# Mutating an antibody Fv against the molybdopterin synthase sulfur carrier subunit

A glycine at the very end of the chain is the most distinctive residue of this site on the molybdopterin synthase sulfur carrier subunit. It closes a double-glycine tail that offers a binder little besides backbone. Structures and outcomes alike were computed rather than measured, so every binding effect below is a prediction.

Target sequence: MIKVLFFAQIREIIGESSLELQAQGQSISELLRNLSQRNSRFALALQDKKVLCSVNKVLVDELYIIQDGDEVAFFPPVTGG

Starting Fv: VH: QVQLVQSGGGVVQPGRSLKLSCLASGYTRSVLSLNWVKQRPGRGLEWIGRIFVAKDTTHYNQDFKDRFTISRDKSKNTLYLQMNSLRPEDTAVYYCARLGLFAIDDWGQGTLVTVSS VL: DIQMTQSPSTLSASVGDRVTITCKASENISDSLSWYQQKPGKAPKLLIYGADFLETGVPSRFSGSGSGTDFTLTISSLQPDDFATYYCGQDYSIVLTFGQGTKVEVK

A model of the two together, with the target as the first chain:
């Protein structure tokens, strides 16, 4: 079981700040694909944007393999950083 | 374990300079910037400025920009605050603070600076 | 600069009370709002980030809510360890700013 967090515009479009699901063994790219298939709000929030990802507050790329108990966050690029 | 260990404070006369240090160690979490925060006795938190770790770019609260300079030494993992032309109102505890991806997630123990004649 | 205004400045409460602190931003900061706890002689400690996410190790009696300009920190049942000063802070802009603080003290 992992926890997935959404920030800023992604949270607003999806309408949820977090959810829990089984995803251990998947890559981040596989998780994004599966989340995008849940409904049109998820697809809009996650596929057409330069979405950044972290695992346990460490920035990762789409090749990261999810572990049980991971906290995965999706957020847009920050301005000014 | 992540730690910010501060040093360099003390009692100084008005008009003098002081350089504060903040040693960062043990981090596994991502970091965006290192920051300095001032707290006068019995008062709130006042942000001084930051240095972004990617390019060493600095940004300052305008109230401090002309007298205070932030720098760091990557080889020593050390953040610095150079304070010039010190005034009695600069008497405060100074914190270094680490901004991660989403918040300030670690603070140093604080360094007391006392400016008095 | 984005101004952060906390309310109330001081709050008297008893163990077991539900405590609510508010923070208002002078412009939209989305969910880039954090809450910090500070005890006398100690550095601040992160409680809440992203407006409503609990930092690791923080008791579940703490919760946050809000987005845009209006934010709330709630302590569902105040404990002796919770008497402290609380600050909101935004990192939406390049210039970071904090609220003036809310001191929660024994009634």
């Amino acid at each position: 079981m992992i926890k997935v967090l959404f920030f800023a515009q992604i949270r607003e479009i999806i309408g949820e700040s977090s959810l829990e699901l089984q995803a251990q063994g998947q890559s981040i790219s596989e998780l994004l694909r599966n989340l995008s298939q849940r409904n049109s709000r998820f697809a809009l929030a996650l596929q057409d944007k330069k979405v950044l990802c972290s695992v346990n507050k460490v920035l990762v790329d789409e090749l990261y393999i999810i572990q049980d108990g991971d906290e995965v966050a999706f957020f847009p690029p920050v301005t000014g950083g | 374990q992540v730690q910010l260990v501060q040093s360099g404070g003390g009692v100084v006369q008005p008009g003098r300079s002081l350089k504060l240090s903040c040693l960062a160690s043990g981090y596994t979490r991502s970091v965006l910037s290192l920051n300095w925060v001032k707290q006068r006795p019995g008062r709130g938190l006042e942000w001084i400025g930051r240095i972004f770790v990617a390019k060493d770019t600095t940004h300052y609260n305008q109230d401090f920009k002309d007298r205070f300079t932030i720098s760091r030494d990557k080889s020593k993992n050390t953040l610095y605050l150079q304070m010039n032309s010190l005034r009695p109102e600069d008497t405060a505890v100074y914190y270094c603070a680490r901004l991660g991806l989403f918040a300030i997630d670690d603070w140093g123990q604080g360094t007391l600076v006392t400016v008095s004649s | 600069d984005i101004q952060m205004t906390q309310s109330p400045s001081t709050l008297s409460a008893s163990v077991g009370d539900r405590v609510t602190i508010t923070c208002k931003a002078s412009e939209n900061i989305s969910d880039s709002l954090s809450w910090y706890q500070q005890k006398p002689g100690k550095a601040p400690k992160l409680l809440i980030y992203g407006a409503d996410f609990l930092e690791t190790g923080v008791p579940s009696r703490f919760s946050g809510s809000g987005s845009g300009t209006d934010f709330t920190l709630t302590i569902s049942s105040l404990q002796p360890d919770d008497f402290a000063t609380y600050y909101c802070g935004q990192d939406y802009s390049i210039v970071l700013t904090f609220g003036q603080g809310t001191k929660v003290e024994v009634k």

Binder residues carry the prefix H: (heavy chain) or L: (light chain), and target residues carry none. Numbering is sequential along each chain and follows no antibody scheme.

In the starting model, H:F52 and L:I94 rested against the tail residues G81 and G80, respectively. H:F102 covered the strand residues F7, A73 and F75. The helical R11 formed salt bridges with L:D31 and L:D52, while the loop residue K57 was surrounded by H:R29, H:S30, H:L101, L:Y49 and L:E55.

## Trial 1: H:F52K/L:E55D

With H:F52K/L:E55D applied, predicted binding to the target was enhanced. In CDR-H2, a ring resting on G81 gave way to a lysine hydrogen-bonded to its backbone, a plausible partner for an oxygen-rich chain end. In CDR-L2, the shorter aspartate lost the salt bridge to K57. H:L32 and L:Y92 also gained contact with the tail. Neither mutation was tested alone, and both were carried into the running best.

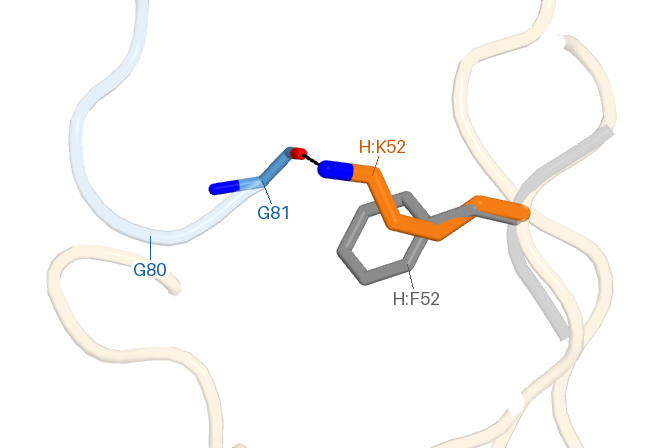
H:F52K beside target G80 and G81, with the old side chain gray, the new one orange and target residues blue. Only one of the repeated predictions is pictured each time, with dashes for its possible hydrogen bonds; the text follows the consensus of the predictions, so the two can differ.

## Trial 2: L:G50N

L:G50N rendered the binder less potent in the prediction. This CDR-L2 position kept its backbone hydrogen bond to R11, and the asparagine added contact with F7. However, L:Y49 lost its contact with F7 and its hydrogen bond to K57, and H:F102 left A73. The amide may have unsettled its neighbors, and glycine was retained.

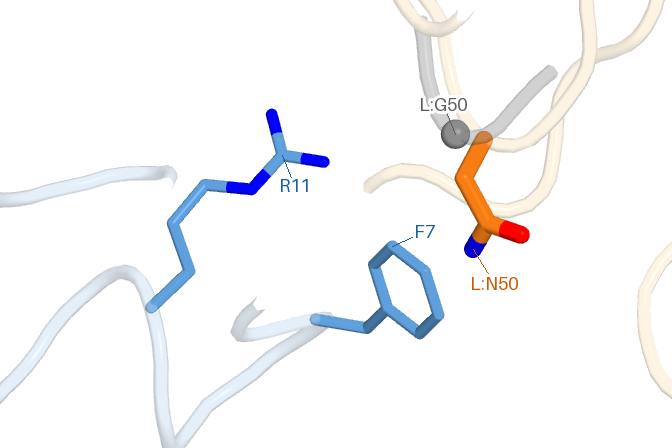
L:G50N with target F7 and R11.

## Trial 3: H:R50S

In this binder, H:R50S did not appreciably alter computed binding. The CDR-H2 arginine had hydrogen-bonded to the G80 backbone, whereas serine made no consistent target contact, and H:L32 slipped off G81. The arginine's bond apparently contributed little at this stage, but serine offered no advantage and was not adopted.

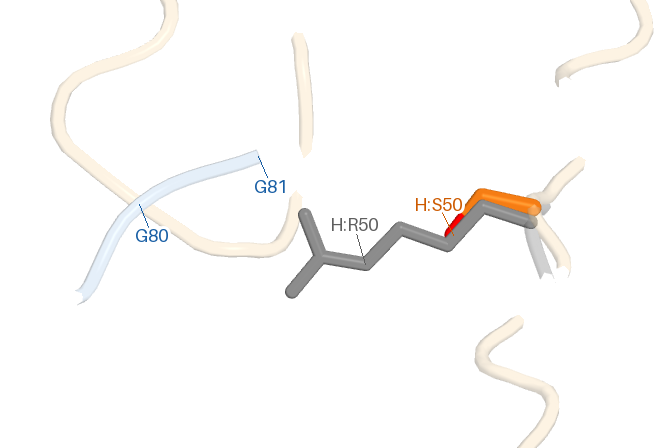
H:R50S near target G80 and G81.

## Trial 4: H:L99F

H:L99F improved predicted binding to the target. Leucine in CDR-H3 had only grazed G81, while phenylalanine lay against V78, G80 and G81. H:S33 gained a hydrogen bond to the G81 backbone, and L:D91 replaced L:Y92 as the backbone partner of G80. Glycines leave their peptide groups exposed, so a flat ring probably gave the tail a surface to settle on. The mutation joined the running best.

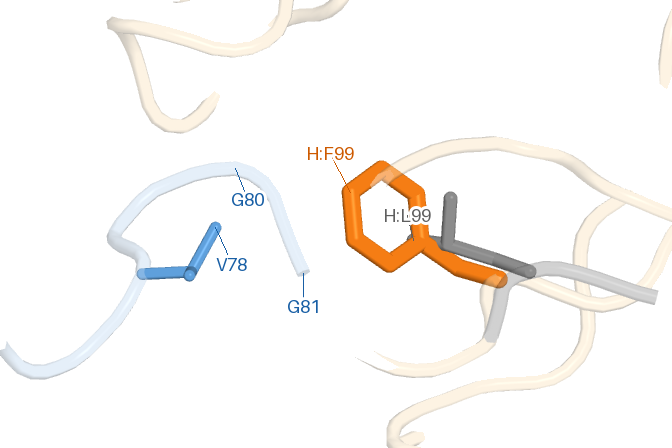
H:L99F with target V78, G80 and G81.

## Trial 5: H:F102L/L:G50S

For H:F102L/L:G50S, the model expected binding to fall. Leucine in CDR-H3 still reached F7 and F75 but no longer A73. Serine kept the backbone bond to R11 and touched F7, while L:Y49 disengaged from K57 and L:D52 lost its hydrogen bond to S17. Poorer coverage of the hydrophobic strands may have contributed, though the mutations could not be separated. Both were discarded.

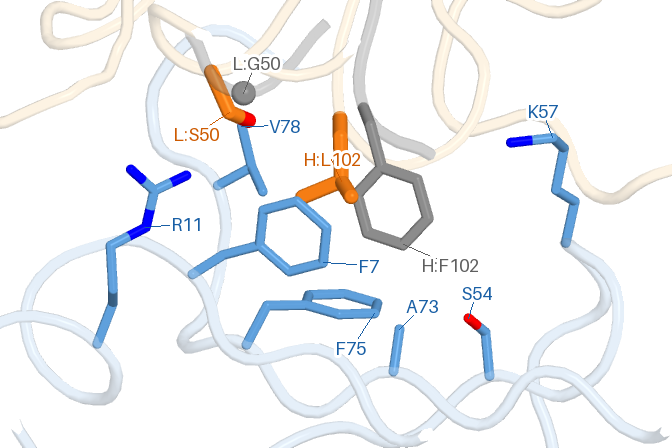
H:F102L/L:G50S with target F7, R11, K57, A73 and F75.

## Trial 6: L:F53W

Carrying L:F53W, the modelled complex appeared far less stable than the running best. The CDR-L2 phenylalanine had sat among L5, F7, R11 and S17. Tryptophan exchanged R11 for S18, and the hydrogen bonds from L:Y49 to K57 and from L:D52 to S17 disappeared. The larger indole probably could not fit without displacing the loop, so phenylalanine stayed.

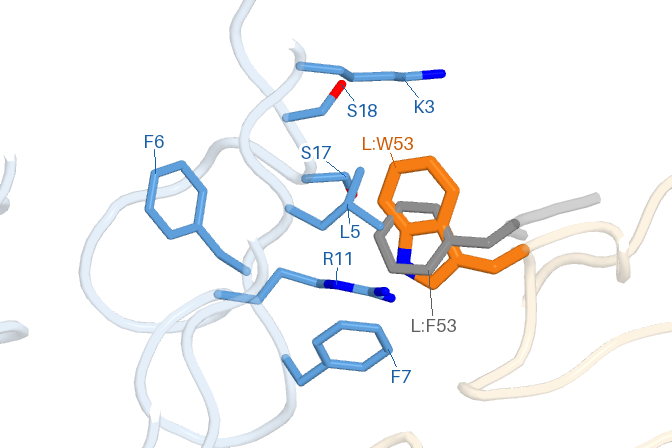
L:F53W among target L5, F7, R11, S17 and S18.

## Trial 7: L:G50K/L:I94V

With L:G50K/L:I94V applied, predicted binding was maintained. Lysine added contact with F7 and preserved the backbone bond to R11, while valine in CDR-L3, like isoleucine, only brushed T79. H:L32 reached V78, but the L:Y49–K57 and L:D52–S17 hydrogen bonds broke again, and L:D31 lay less closely against R11. The contacts did not explain why this variant fared better than the earlier replacements of L:G50. It was not kept.

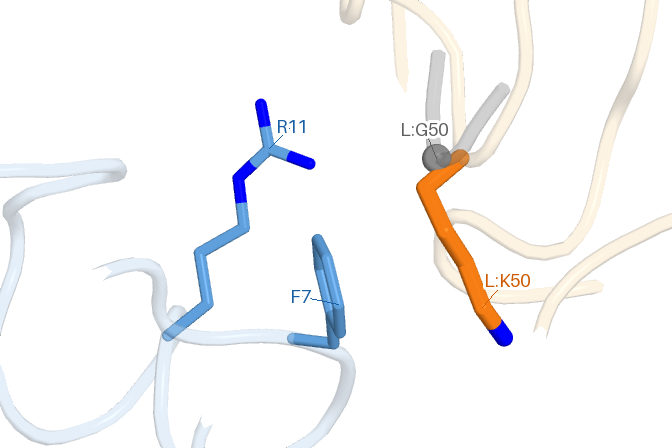
L:G50K with target F7 and R11.

## Trial 8: H:R29L/H:R50L

H:R29L/H:R50L rendered the binder less potent in the model. The CDR-H1 arginine had lain against K57 despite their like charges, and leucine removed both the close charge and most of the contact. H:L50 abandoned G80 and G81, H:L32 and H:S33 also released G81, and L:Y49 lost its bond to K57. Any relief of repulsion was seemingly outweighed, and both arginines remained.

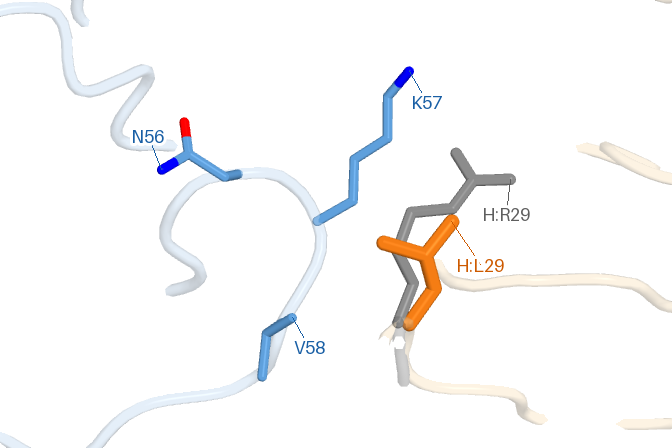
H:R29L near target N56, K57 and V58.

## Trial 9: H:R50Y

In this binder, H:R50Y reduced predicted binding. Arginine had bonded to the G80 backbone and leaned on G81, whereas tyrosine merely skimmed T79. The H:S33 bond to G81 and the L:L96 contact with G80 also vanished. Since serine had been tolerated earlier, either the rigid ring disturbed the tail or arginine mattered more once H:F99 was present. Tyrosine was rejected.

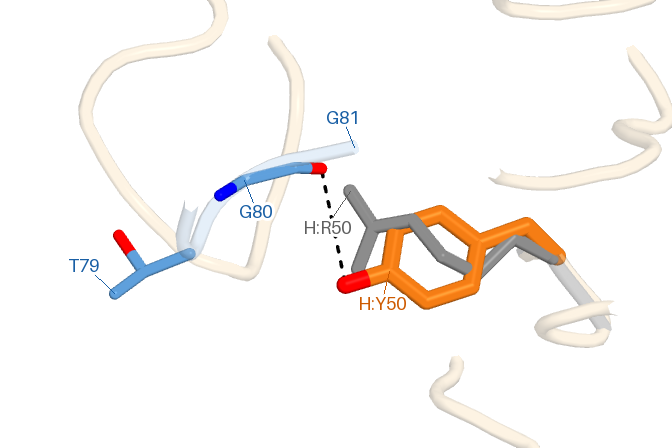
H:R50Y near target T79, G80 and G81.

## Trial 10: L:D31F/L:S93G

L:D31F/L:S93G impaired computed binding to the target. The CDR-L1 aspartate had formed a salt bridge with R11 and a hydrogen bond to the A8 backbone. Phenylalanine lay against R11 and E12 but could supply neither bond. Glycine in CDR-L3 removed only marginal contacts with T79 and G80, although H:R50 shifted its bond from G80 to G81. The lost polar interactions were a plausible but unisolated cause, and the pair was dropped.

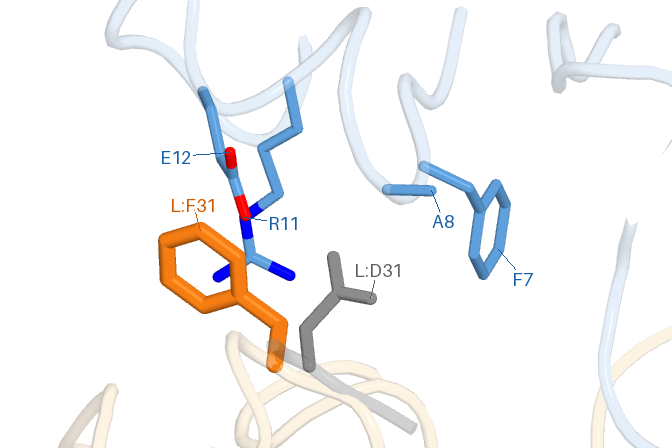
L:D31F with target A8, R11 and E12.

## Trial 11: L:D31Q

For L:D31Q, the model expected binding to fall. Glutamine preserved the hydrogen bond to A8 and the contact with R11, and it added a hydrogen bond to E12. Only the salt bridge was lost. This cleaner comparison suggested that R11 preferred a negative charge here to neutral hydrogen bonding, and aspartate was retained.

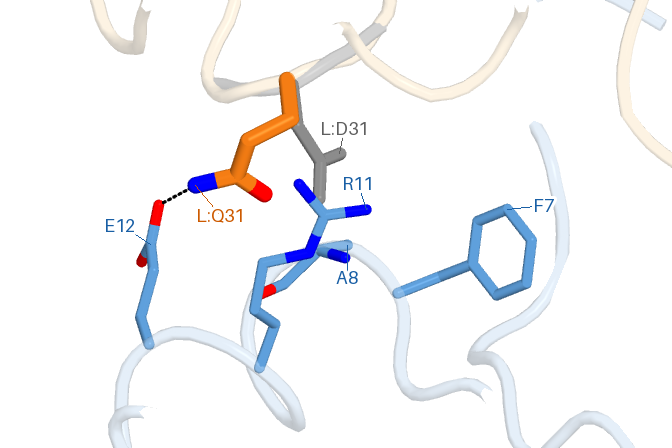
L:D31Q with target A8, R11 and E12.

## Trial 12: L:L96F

Carrying L:L96F, the modelled complex appeared about as stable as the running best. The CDR-L3 side chain moved its contact from G80 to G81, while H:R50 and L:D91 lost their hydrogen bonds to G80. The new ring contact may have offset those losses. Leucine stayed.

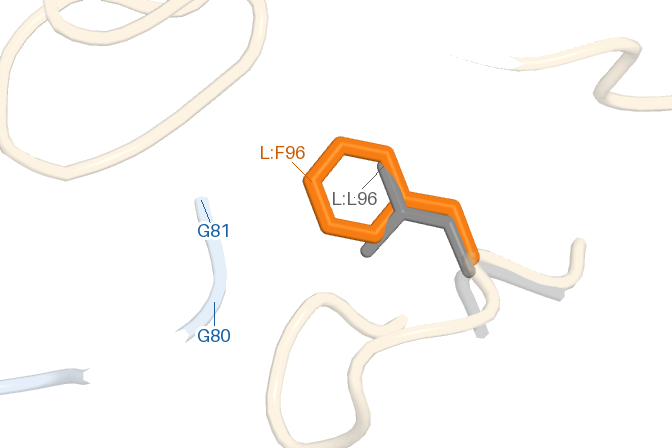
L:L96F beside target G80 and G81.

## Trial 13: H:L101H/L:S93T

With H:L101H/L:S93T applied, predicted binding was greatly reduced. Leucine in CDR-H3 had nestled against K57 and L59, whereas histidine touched L59 and F75. Threonine, like serine, scarcely reached the tail. H:S30 and L:Y49 lost their hydrogen bonds to K57, and L:D91 its bond to G80, although L:D55 gained a salt bridge with K57. A polar ring may have poorly replaced leucine against the lysine's aliphatic stem, but it was not tested alone. Neither mutation was kept.

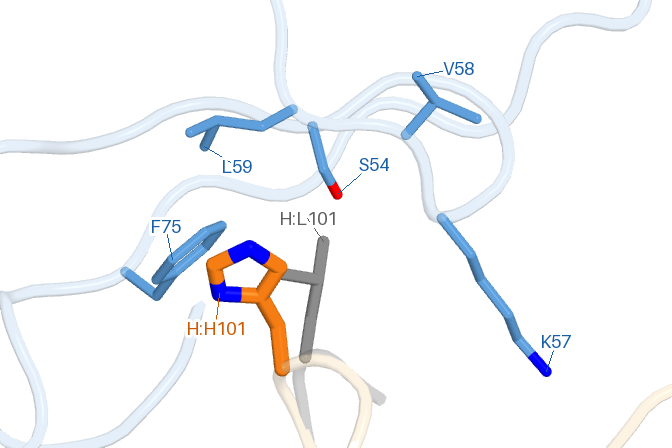
H:L101H with target K57, L59 and F75.

## Trial 14: H:R50K/L:D91G

H:R50K/L:D91G rendered the binder more potent in the prediction. Both positions transferred their backbone-directed hydrogen bonds from G80 to G81, and H:K52 now bonded to the T79 backbone. H:L32 and L:L96 lost their tail contacts. Keeping a positive charge while removing an acid could suit the terminal carboxylate, and glycine may have made room for it. The gain could be credited only to the pair, which entered the running best.

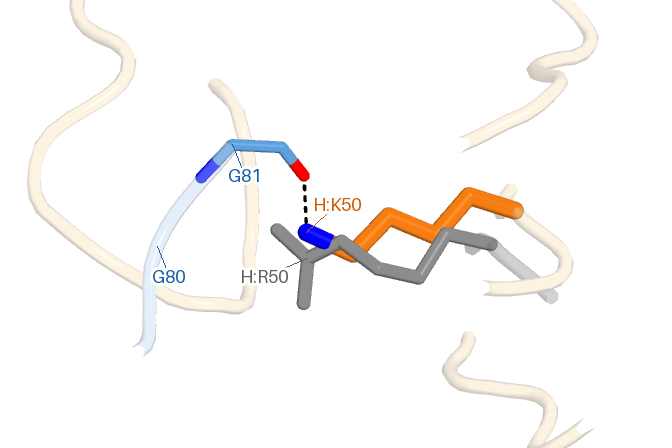
H:R50K beside target G80 and G81.

## Trial 15: H:S33P

In this binder, H:S33P sharply reduced computed binding. Proline touched G81 but could not donate the hydrogen bond that serine had. Along the same CDR-H1 loop, H:S30 lost its bonds to the K57 and L59 backbones, and H:R29 left K57. Proline's constrained backbone probably reshaped the loop, and a new L:D55–K57 salt bridge did not compensate. Serine was retained.

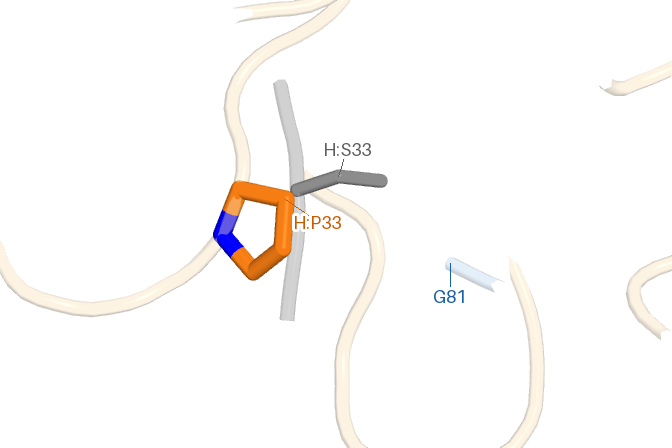
H:S33P beside target G81.

## Trial 16: H:F99L/L:Y49R

H:F99L/L:Y49R severely impaired predicted binding, and the variant could not be placed reliably on the target. The reversion removed the ring against G81. The framework tyrosine had contacted F7 and K57 and hydrogen-bonded to K57 and E71, so arginine might have brought repulsion from K57. Earlier designs had accommodated H:L99, which cast suspicion on L:R49 without isolating it. Both mutations were discarded.

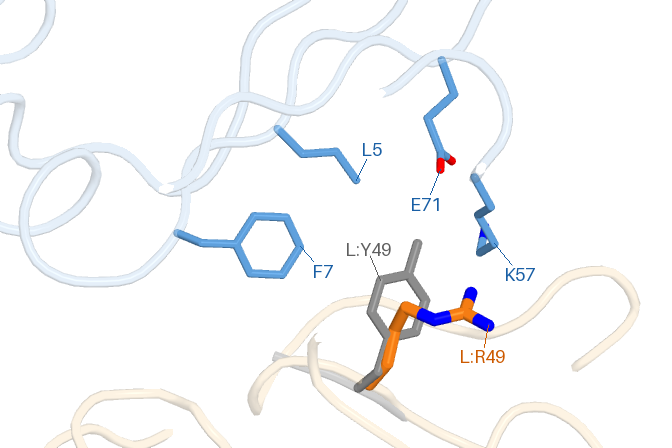
L:Y49R laid onto the earlier design's pose, with target L5, F7, K57 and E71.

## Trial 17: H:L32M/L:F53I

For H:L32M/L:F53I, the model expected binding to hold. Methionine in CDR-H1 reached V78 and G81, where leucine had been marginal, and H:K52 gained a bond to the G80 backbone. Isoleucine kept L5 but gave up F7, R11 and S17. Either the tail gains compensated, or this position tolerated shrinking better than enlargement. The running best was unchanged.

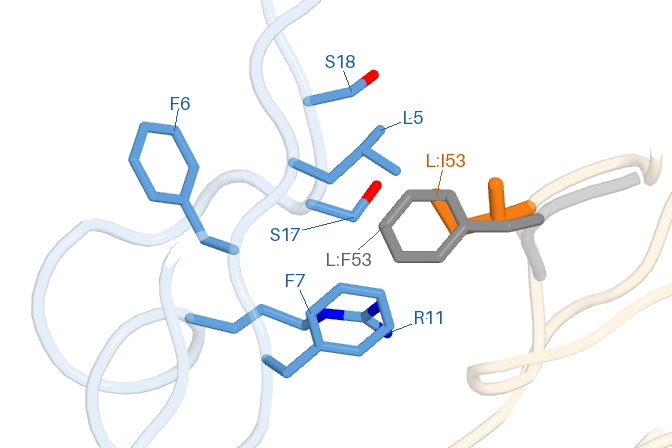
L:F53I with target L5, F7, R11 and S17.

## Trial 18: H:K52H/L:G91E

Carrying H:K52H/L:G91E, the modelled complex appeared less stable than the running best. Histidine lost the lysine's bond to T79 and only grazed G81, while glutamate preserved the backbone bond to G81. Together they made the tail's surroundings more negative, which may have disfavored the chain end. The pair was not adopted.

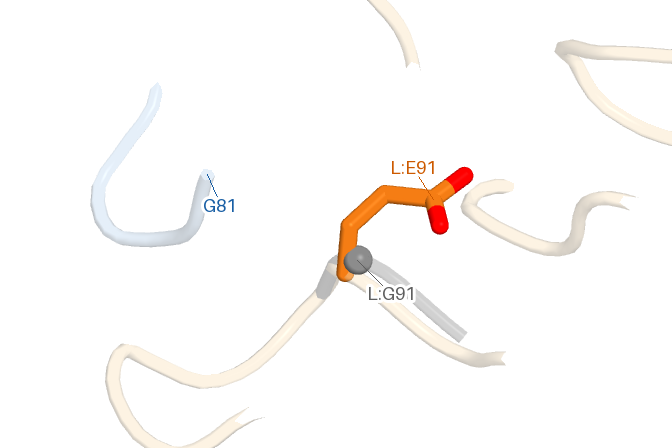
L:G91E beside target G81.

## The final design

The best design overall came from trial 14 and carried H:R50K/H:F52K/H:L99F/L:E55D/L:D91G. Its predicted binding was far better than that of the starting Fv, and its interface was modelled with confidence.

Final Fv: VH: QVQLVQSGGGVVQPGRSLKLSCLASGYTRSVLSLNWVKQRPGRGLEWIGKIKVAKDTTHYNQDFKDRFTISRDKSKNTLYLQMNSLRPEDTAVYYCARFGLFAIDDWGQGTLVTVSS VL: DIQMTQSPSTLSASVGDRVTITCKASENISDSLSWYQQKPGKAPKLLIYGADFLDTGVPSRFSGSGSGTDFTLTISSLQPDDFATYYCGQGYSIVLTFGQGTKVEVK

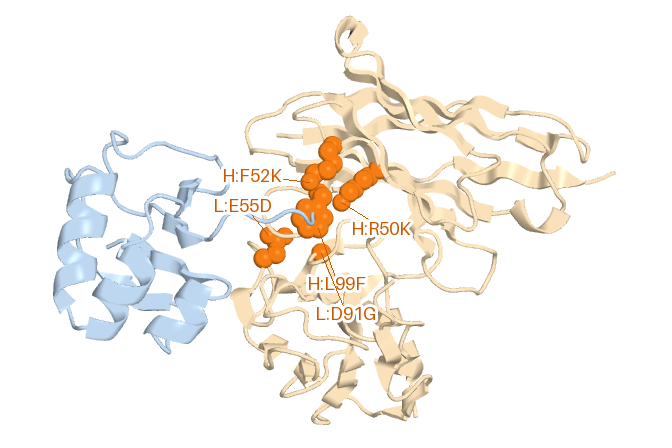
The whole final complex, with the target pale blue, the binder pale orange and side chains that differ from the start as orange spheres.

## What the predictions favored

Every accepted trial changed residues around the glycine tail. The predictions favored a flat ring at H:F99 and hydrogen-bond donors directed at the target backbone: H:S33 and H:K50 to G81, and H:K52 to T79. L:G91 added a main-chain bond to G81, although its benefit, like that of the lysines, was seen only in paired mutations.

On the folded body, R11 favored an acid at L:D31, with L:D52 supplying another salt bridge. The surface around F7 was covered by the aromatic H:F102, L:Y49 and L:F53, though the last could become isoleucine alongside H:L32M. K57 was best served by nonpolar contact from H:L101 and hydrogen bonds from H:S30 and L:Y49. A salt bridge to it appeared dispensable.

The predictions argued against proline at H:S33, tryptophan at L:F53, tyrosine at H:K50, asparagine at L:G50 and neutral replacements for L:D31. Paired mutations also cast doubt on arginine at L:Y49, histidine at H:L101 and added negative charge beside the tail. Overall, they favored surrounding the chain end with donors and an aromatic surface while preserving the contacts around F7, R11 and K57.